# An antibody Fv against a glyoxalase superfamily protein

The target was a Glyoxalase/Bleomycin resistance protein/Dioxygenase superfamily protein.

Target sequence: MTIRRVVPDIRCDDLDGSRRFYGLLGFVEVMNLGWVTTLASPSNPTAQLTLMGEDATAAVHPDMSIEVDDVDAVYATVVAAGAEIVHPLQDEEWGVRRFFVRDPNGQVVNVVGHL

Starting Fv, numbered sequentially along each chain: VH: QVQLVQSGAEVKKPGSSVKVSCKASGGDLDLYTTGWVRQAPGQGLEWVGSVLPLLDTTNYARKFQGRVTITADKSSNIAYMELTSLRFEDTAVYYCARKQLRTFGYDDDDDDDLKEVWGQGTTVTVSS VL: QSALTQPPSASGSPGQSVTISCTGTYNKVGPYRLVSWYQQHAGKVPKLMIFENSKRPSGVPDRFSGSKSGNTASLTVSGLQAEDEADYYCSSIENSKNILVFGGGTKLTVL

Predicted starting complex, target first:
Amino acid sequence: MTIRRVVPDIRCDDLDGSRRFYGLLGFVEVMNLGWVTTLASPSNPTAQLTLMGEDATAAVHPDMSIEVDDVDAVYATVVAAGAEIVHPLQDEEWGVRRFFVRDPNGQVVNVVGHL
Amino acid sequence: QVQLVQSGAEVKKPGSSVKVSCKASGGDLDLYTTGWVRQAPGQGLEWVGSVLPLLDTTNYARKFQGRVTITADKSSNIAYMELTSLRFEDTAVYYCARKQLRTFGYDDDDDDDLKEVWGQGTTVTVSS
Amino acid sequence: QSALTQPPSASGSPGQSVTISCTGTYNKVGPYRLVSWYQQHAGKVPKLMIFENSKRPSGVPDRFSGSKSGNTASLTVSGLQAEDEADYYCSSIENSKNILVFGGGTKLTVL
Repeated sequence: MTIRRVVPDIRCDDLDGSRRFYGLLGFVEVMNLGWVTTLASPSNPTAQLTLMGEDATAAVHPDMSIEVDDVDAVYATVVAAGAEIVHPLQDEEWGVRRFFVRDPNGQVVNVVGHL
Repeated sequence: QVQLVQSGAEVKKPGSSVKVSCKASGGDLDLYTTGWVRQAPGQGLEWVGSVLPLLDTTNYARKFQGRVTITADKSSNIAYMELTSLRFEDTAVYYCARKQLRTFGYDDDDDDDLKEVWGQGTTVTVSS
Repeated sequence: QSALTQPPSASGSPGQSVTISCTGTYNKVGPYRLVSWYQQHAGKVPKLMIFENSKRPSGVPDRFSGSKSGNTASLTVSGLQAEDEADYYCSSIENSKNILVFGGGTKLTVL
């Protein structure tokens, strides 16, 4: 079980304005699906964040995404520990397999793997 | 002005391989995505794959997965596409296209323009 | 077979307006997805005409406009001129790995 990335997920009412703000901080856009955009630092490409509008496939927005090499193994572990699942483990149409889990502070964590 | 110059036409036999190069006259490859698009005679545009050196990532269209390798050489400012196990239906013009990674700021004039440049194309003919 | 559907042809007379459609599934053209349009004259390389649904790169005349409603993106060429005769392709990013898809293309004829 290996964590590959940890990325803040920023809920945005104004994606264009948000891209401009984080551009002032030095980020460049590396992926844009319209409702979701990934920004990365050119000087340190592992420093990334996600700007999110409305996700029509989920009832809640995550606060952060944690990419793992085995999402099913992590799911089994957190369910066995009694954690609150707030988005079911499933494949998404944009090429990921994910679930959302709530941490003890109420933060929503998107646990994700690429297909 | 950045220009992309591709390697010359190739005639190949079925089952062989081809490697097409795409040299940029300037710019920093780390700040660009280089994509490859092909067009068979009388057909439409078809995306093959791309490389983003900044993130050390490559991505390929599903139908080419396992037969295509896309690379970039920063020191020479050249991107490559290699297609193996060639078939007659791989006969096409192969284009490279370079898209600058977008930066944004409150100065809209430069930030809202998309800089995309295409190479002249490389004809690959697969014939016995 | 393309995931983005365009009519195979369109035509108009000089000075008229012509609209070319590009229809996809919700996850390719829906209300939040971004569509680009390319022009290709015979024997020439493609040229980007529209990106992010409706934005024009520098040097593209404002008689080319893009719009999107529901699962359909549209390219409108107003004040049609002889040099607008070309093939037109829509494109969209299919998934989070920047996988690109093109429409099948529309041959625009100026009568």

All structures and binding outcomes here were computed, not measured.

## The heavy loops and light CDR3

Heavy Leu52→Phe/Phe104→His with light Tyr32→Gly/Lys97→Pro made for a much worse predicted binder than the starting design. Heavy Leu52 had rested on target Val30, and heavy Phe104 on target Arg19, Arg20 and Glu29. Light Tyr32 and Lys97 had met target Trp35 and His114, respectively. This candidate had no reliable pose, so the damage could not be localized.

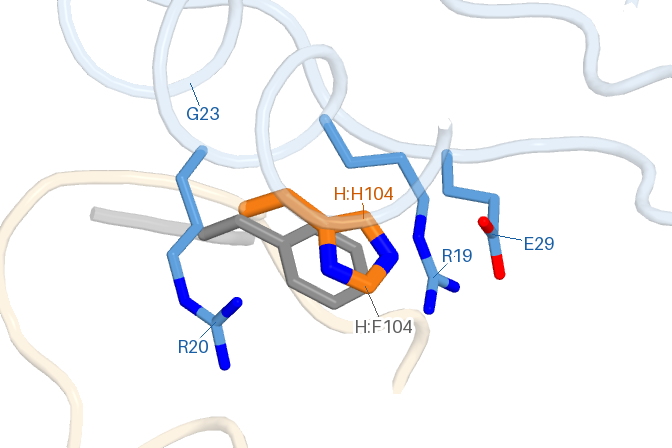
Heavy Phe104→His overlaid on the earlier pose near target Arg19, Arg20 and Glu29, with the old side chain gray, the new orange and the target blue. The close-ups each come from a single predicted structure, whose polar contacts are dashed; the description keeps to bonds found in a majority of the models.

Heavy Leu55→Phe/Arg102→Pro/Asp108→Lys with light Ser96→Asp looked like a large downgrade in silico, again without a dependable pose. Heavy Leu55 had touched target Val30 and Pro45, while heavy Asp108 had no steady partner. Heavy Arg102 and light Ser96 had made backbone hydrogen bonds to target Glu29 and Trp94, respectively. Proline lacks an amide hydrogen and may have disrupted the first pairing.

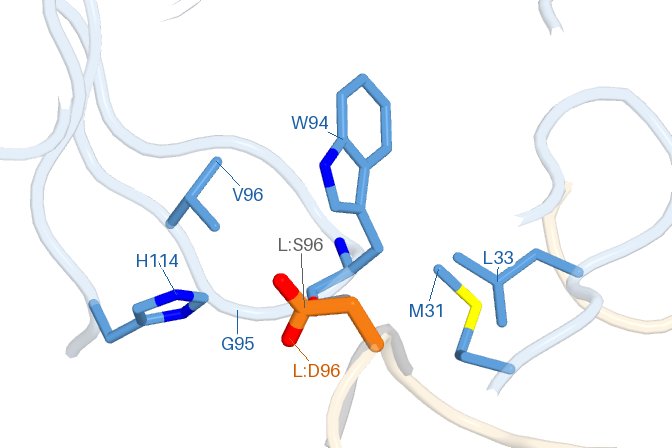
Light Ser96→Asp beside target Met31, Trp94, Val96 and His114.

Heavy Leu52→Met with light Val29→Asn/Ser96→Ile/Asn98→Gln was predicted to bind far better, and became the running best. Light Ile96 kept the backbone bond to target Trp94 and added packing against it, Met31, Val96 and His114, a largely nonpolar patch suited to isoleucine. Where valine had made no steady contact, light Asn29 met target Trp35 and hydrogen-bonded to Asp55, Ala56 and Glu93. Heavy Met52 stayed on target Val30, while light Gln98 kept target Met31 but lost a bond to the Val30 backbone. Light positions 29 and 96 plausibly drove the gain, though neither was isolated.

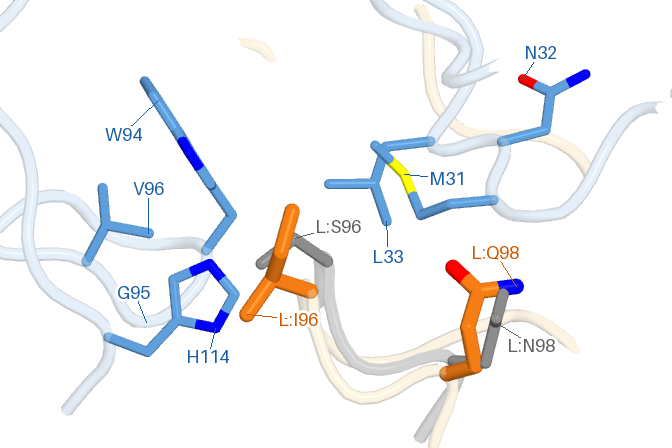
Light Ser96→Ile/Asn98→Gln with target Met31, Trp94, Val96 and His114.

## Light CDR1 and its neighbors

As a variant of the running best, heavy Leu101→Lys with light Asn29→Leu/Arg33→Ser/Ile96→Gly was a far weaker predicted binder. No trustworthy pose emerged. Heavy Leu101 and light Arg33 had only grazed the target, so the likelier costs were the side-chain hydrogen bonds of light Asn29 and the packing of light Ile96, which leucine and glycine could not supply.

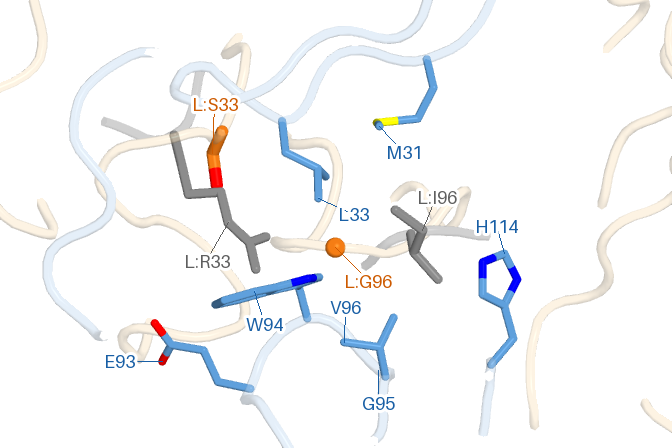
Light Ile96→Gly/Arg33→Ser overlaid on the earlier pose near target Met31, Leu33, Trp94 and Val96.

Heavy Leu29→Phe with light Asn29→Leu/Arg33→Gln/Ile99→Pro made for a worse binder in the model. Light Leu29 held none of asparagine's contacts, and light Gln33 only brushed target Leu33. The other two sites had no steady contact before or after. New packing elsewhere, including light Tyr32 on target Thr57, apparently did not offset the missing hydrogen bonds.

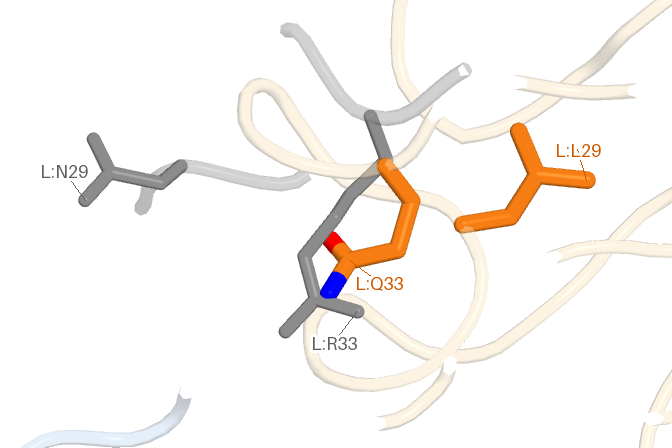
Light Asn29→Leu/Arg33→Gln, with the old binder overlaid on the new pose and no target residue close enough to draw.

## Heavy CDR3 and the light-chain loops

Heavy Thr103→Val/Gly105→Ser with light Glu94→Leu looked like an upgrade in silico and became the running best. Heavy Val103 packed on target Val28 as threonine had, with a methyl replacing the hydroxyl, perhaps a better match for that nonpolar partner. Heavy Ser105 remained marginal near target Arg20. Light Leu94 newly brushed target Glu93 and Trp94, and removing its predecessor's negative charge may have helped. Light Tyr32 also gained target Glu54. No single mutation could be credited.

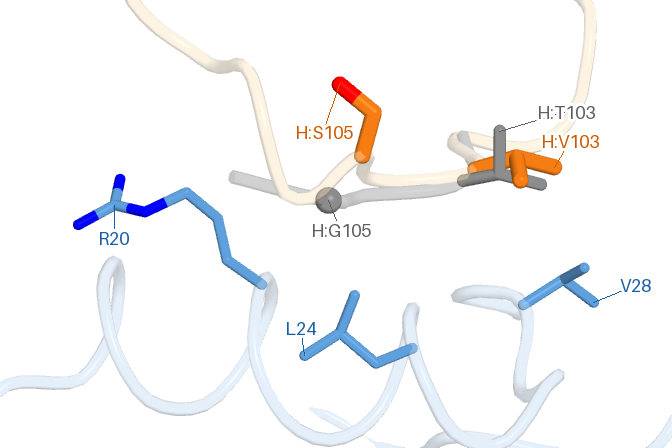
Heavy Thr103→Val/Gly105→Ser near target Arg20, Leu24 and Val28.

Light Gly30→Lys/Arg33→Ile/Gln98→Asp was compared with the running best, and its predicted binding was judged far worse. Light Asp98 lost target Met31, a poor partner for a short, charged side chain. Light Ile33 lost a faint contact with target Leu33, while light Lys30 still just skimmed target Glu93. Nearby, light Lys28 released target Thr57 and Glu93, and light Asn29 left target Trp35, suggesting that CDR1 had shifted.

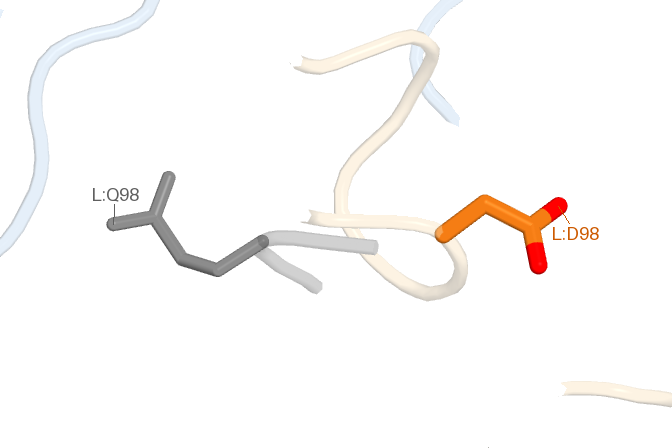
Light Gln98→Asp, with the old binder overlaid on the new pose and no target residue within drawing range.

Heavy Leu31→Val/Phe104→Ala with light Glu52→Gly was expected to be a much weaker binder. Heavy Ala104 kept target Arg20 but no longer reached Arg19 or Glu29. Light Gly52 gave up the salt bridge to target Arg19, and heavy Val31 lost a slight touch on target Pro42. Losing both packing and a charge partner at target Arg19 probably outweighed any relief from repulsion between light Glu52 and target Asp16 and Glu29.

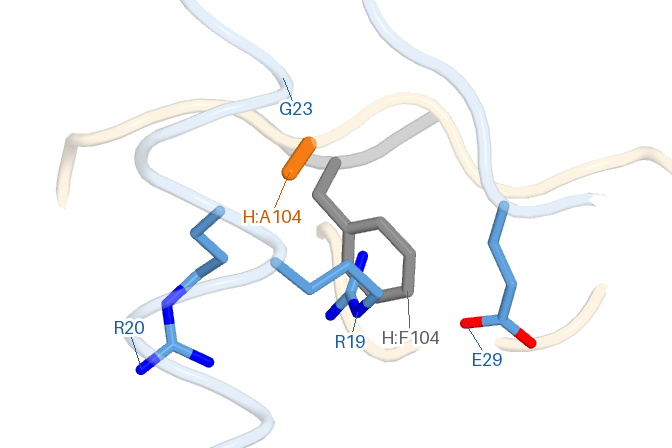
Heavy Phe104→Ala beside target Arg19, Arg20 and Glu29.

## Around target Trp35 and Trp94

Light Asn27→Tyr/Asn29→Met/Ile93→Val/Asn95→Met made for a far worse predicted binder, whose pose was uncertain. Light Asn27 had lain against target Glu93 and light Asn95 against target Trp94, while light Ile93 had hardly reached target Leu33. Methionine was unlikely to reproduce the polar network of light Asn29, though the other mutations may also have mattered.

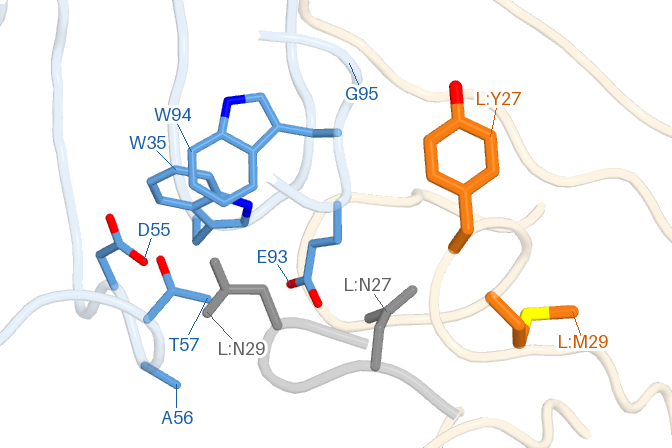
Light Asn29→Met/Asn27→Tyr overlaid on the earlier pose near target Trp35, Asp55, Ala56 and Glu93.

Heavy Asp108→Glu with light Asn29→Thr/Tyr32→His/Asn95→Arg looked like a large downgrade in silico. Light Thr29 made no steady contact, suggesting that polarity was insufficient without asparagine's shape and reach. Light His32 kept target Trp35 and added a backbone bond to it, but lost Glu54. Light Arg95 stayed on target Trp94, and heavy Glu108 remained peripheral. Light Lys28 also lost target Thr57 and Glu93.

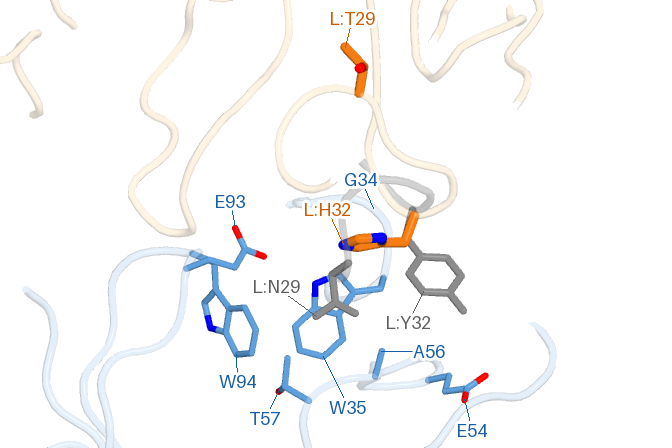
Light Tyr32→His/Asn29→Thr near target Trp35, Glu54, Ala56 and Glu93.

## Around target Arg19 and Arg20

Heavy Phe104→Trp with light Leu94→Tyr/Asn95→Ile was judged to bind far worse in the model. Heavy Trp104 kept target Arg19 and Arg20 but traded Glu29 for Gly23, and heavy Tyr106 lost target Leu24, so the larger ring may have unsettled the loop. Light Tyr94 lost leucine's faint contacts. Light Ile95 stayed on target Trp94, but light Gln98 came off target Met31.

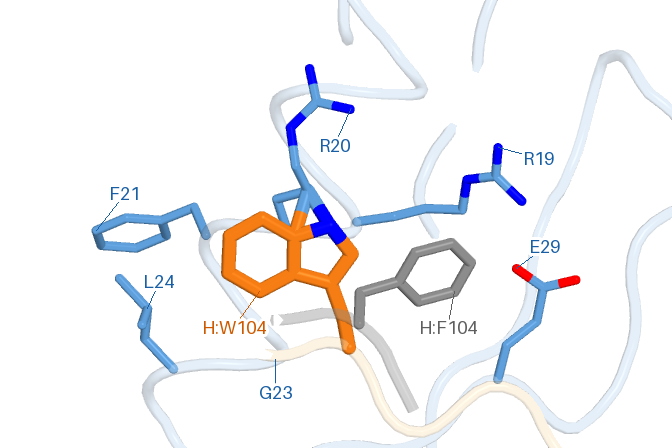
Heavy Phe104→Trp among target Arg19, Arg20, Gly23 and Glu29.

Heavy Tyr106→Phe/Asp108→Tyr with light Arg33→Tyr/Gln98→Asn was a weaker predicted binder than the running best. Heavy Phe106 added target Arg20 and Phe21 to its contact with Leu24, and light Tyr33 packed on target Leu33 and Trp35. Heavy Tyr108 lost a marginal touch on target Arg20, while light Asn98 exchanged target Met31 for a bond to the Val30 backbone. With packing gained overall, the contacts did not readily explain the decline.

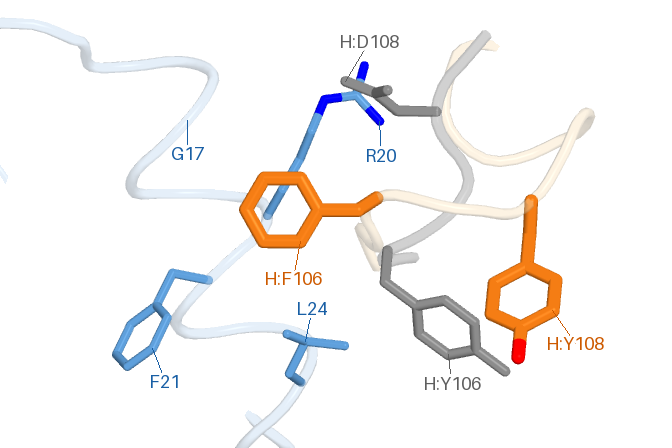
Heavy Tyr106→Phe/Asp108→Tyr near target Arg20, Phe21 and Leu24.

## The light loops and heavy CDR2

Light Lys28→Arg/Glu52→Gly/Lys55→Tyr/Asn95→Leu made for a much worse predicted binder that could not be placed reliably. Light Lys28 had engaged target Ala56, Thr57 and Glu93, and light Asn95 had rested on target Trp94. Replacing light Lys55 removed a like charge near target Arg19, but light Gly52 again removed the salt-bridge partner of that arginine, one plausible cost among several.

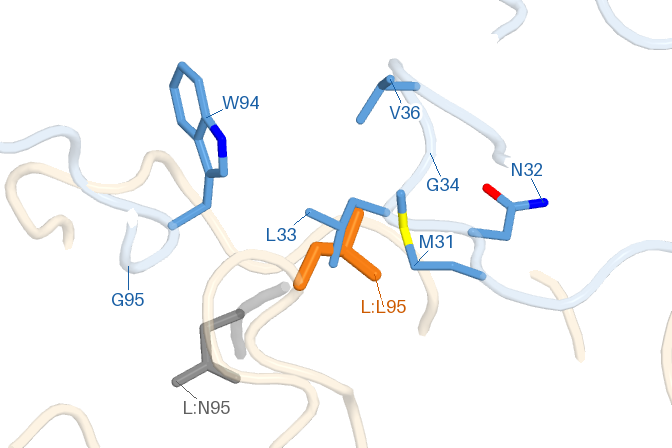
Light Asn95→Leu overlaid on the earlier pose near target Leu33, Gly34 and Trp94.

Heavy Leu55→Arg/Leu101→Ile/Asp108→Glu with light Tyr32→Phe looked like a steep downgrade in silico. Heavy Arg55 kept target Val30 but brought positive charge close to target Arg5. Light Phe32 kept target Trp35 but lost Glu54, and light Lys28 and Asn29 both shed hydrogen bonds. These changes seemed to outweigh firmer packing of heavy Ile101 on target Val28 and a new salt bridge from heavy Glu108 to target Arg20.

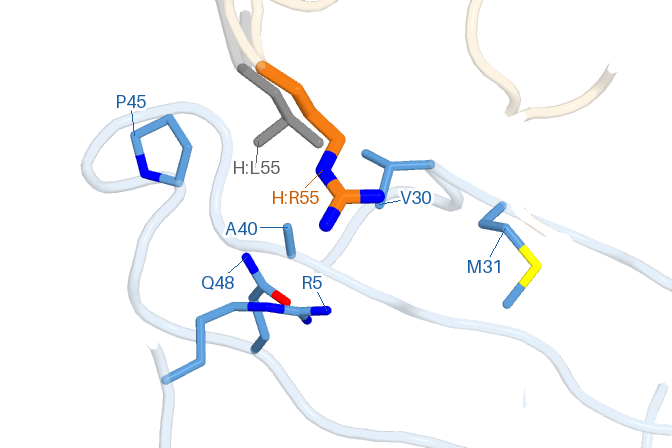
Heavy Leu55→Arg near target Arg5, Val30 and Pro45.

## What the target wants

The best design carried heavy Leu52→Met/Thr103→Val/Gly105→Ser and light Val29→Asn/Glu94→Leu/Ser96→Ile/Asn98→Gln. It was predicted to bind far better than the start, with a confidently modelled interface.

Final sequence: VH: QVQLVQSGAEVKKPGSSVKVSCKASGGDLDLYTTGWVRQAPGQGLEWVGSVMPLLDTTNYARKFQGRVTITADKSSNIAYMELTSLRFEDTAVYYCARKQLRVFSYDDDDDDDLKEVWGQGTTVTVSS VL: QSALTQPPSASGSPGQSVTISCTGTYNKNGPYRLVSWYQQHAGKVPKLMIFENSKRPSGVPDRFSGSKSGNTASLTVSGLQAEDEADYYCSSILNIKQILVFGGGTKLTVL

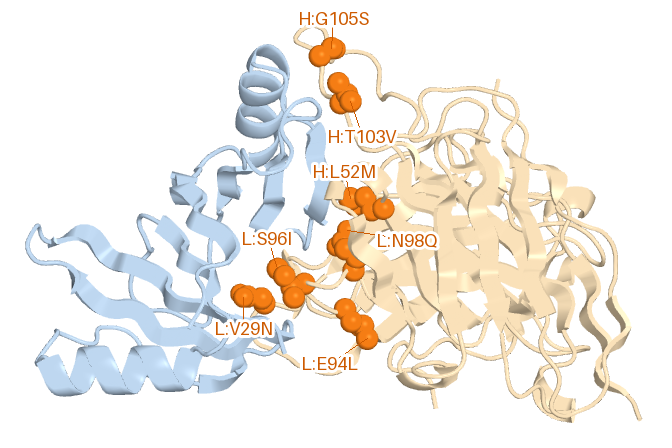
The final complex, with the target pale blue, the binder pale orange and side chains that differ from the start as orange spheres.

Because mutations always came in groups, preferences at individual positions remained inferences. On the light chain, the predictions favored a branched hydrophobe, Ile96, against target Met31, Trp94, Val96 and His114, and a hydrogen-bonding amide, Asn29, toward target Asp55, Ala56 and Glu93. They also favored keeping light Tyr32 on target Trp35, light Asn95 on target Trp94, light Gln98 on target Met31 and acidic light Glu52 opposite target Arg19.

On the heavy chain, they favored nonpolar Met52, Leu54, Leu55 and Val103 over target Val28, Val30, Pro42 and Pro45. Heavy Arg102 supplied backbone pairing with target Glu29, and heavy Phe104 a ring of suitable size for target Arg19, Arg20 and Glu29.

The predictions argued against replacing light Asn29, shrinking or enlarging heavy Phe104, deleting the charge of light Glu52, and placing positive charge near target Arg5. Extra contacts elsewhere did not rescue candidates that disturbed the hydrogen bonds of light CDR1.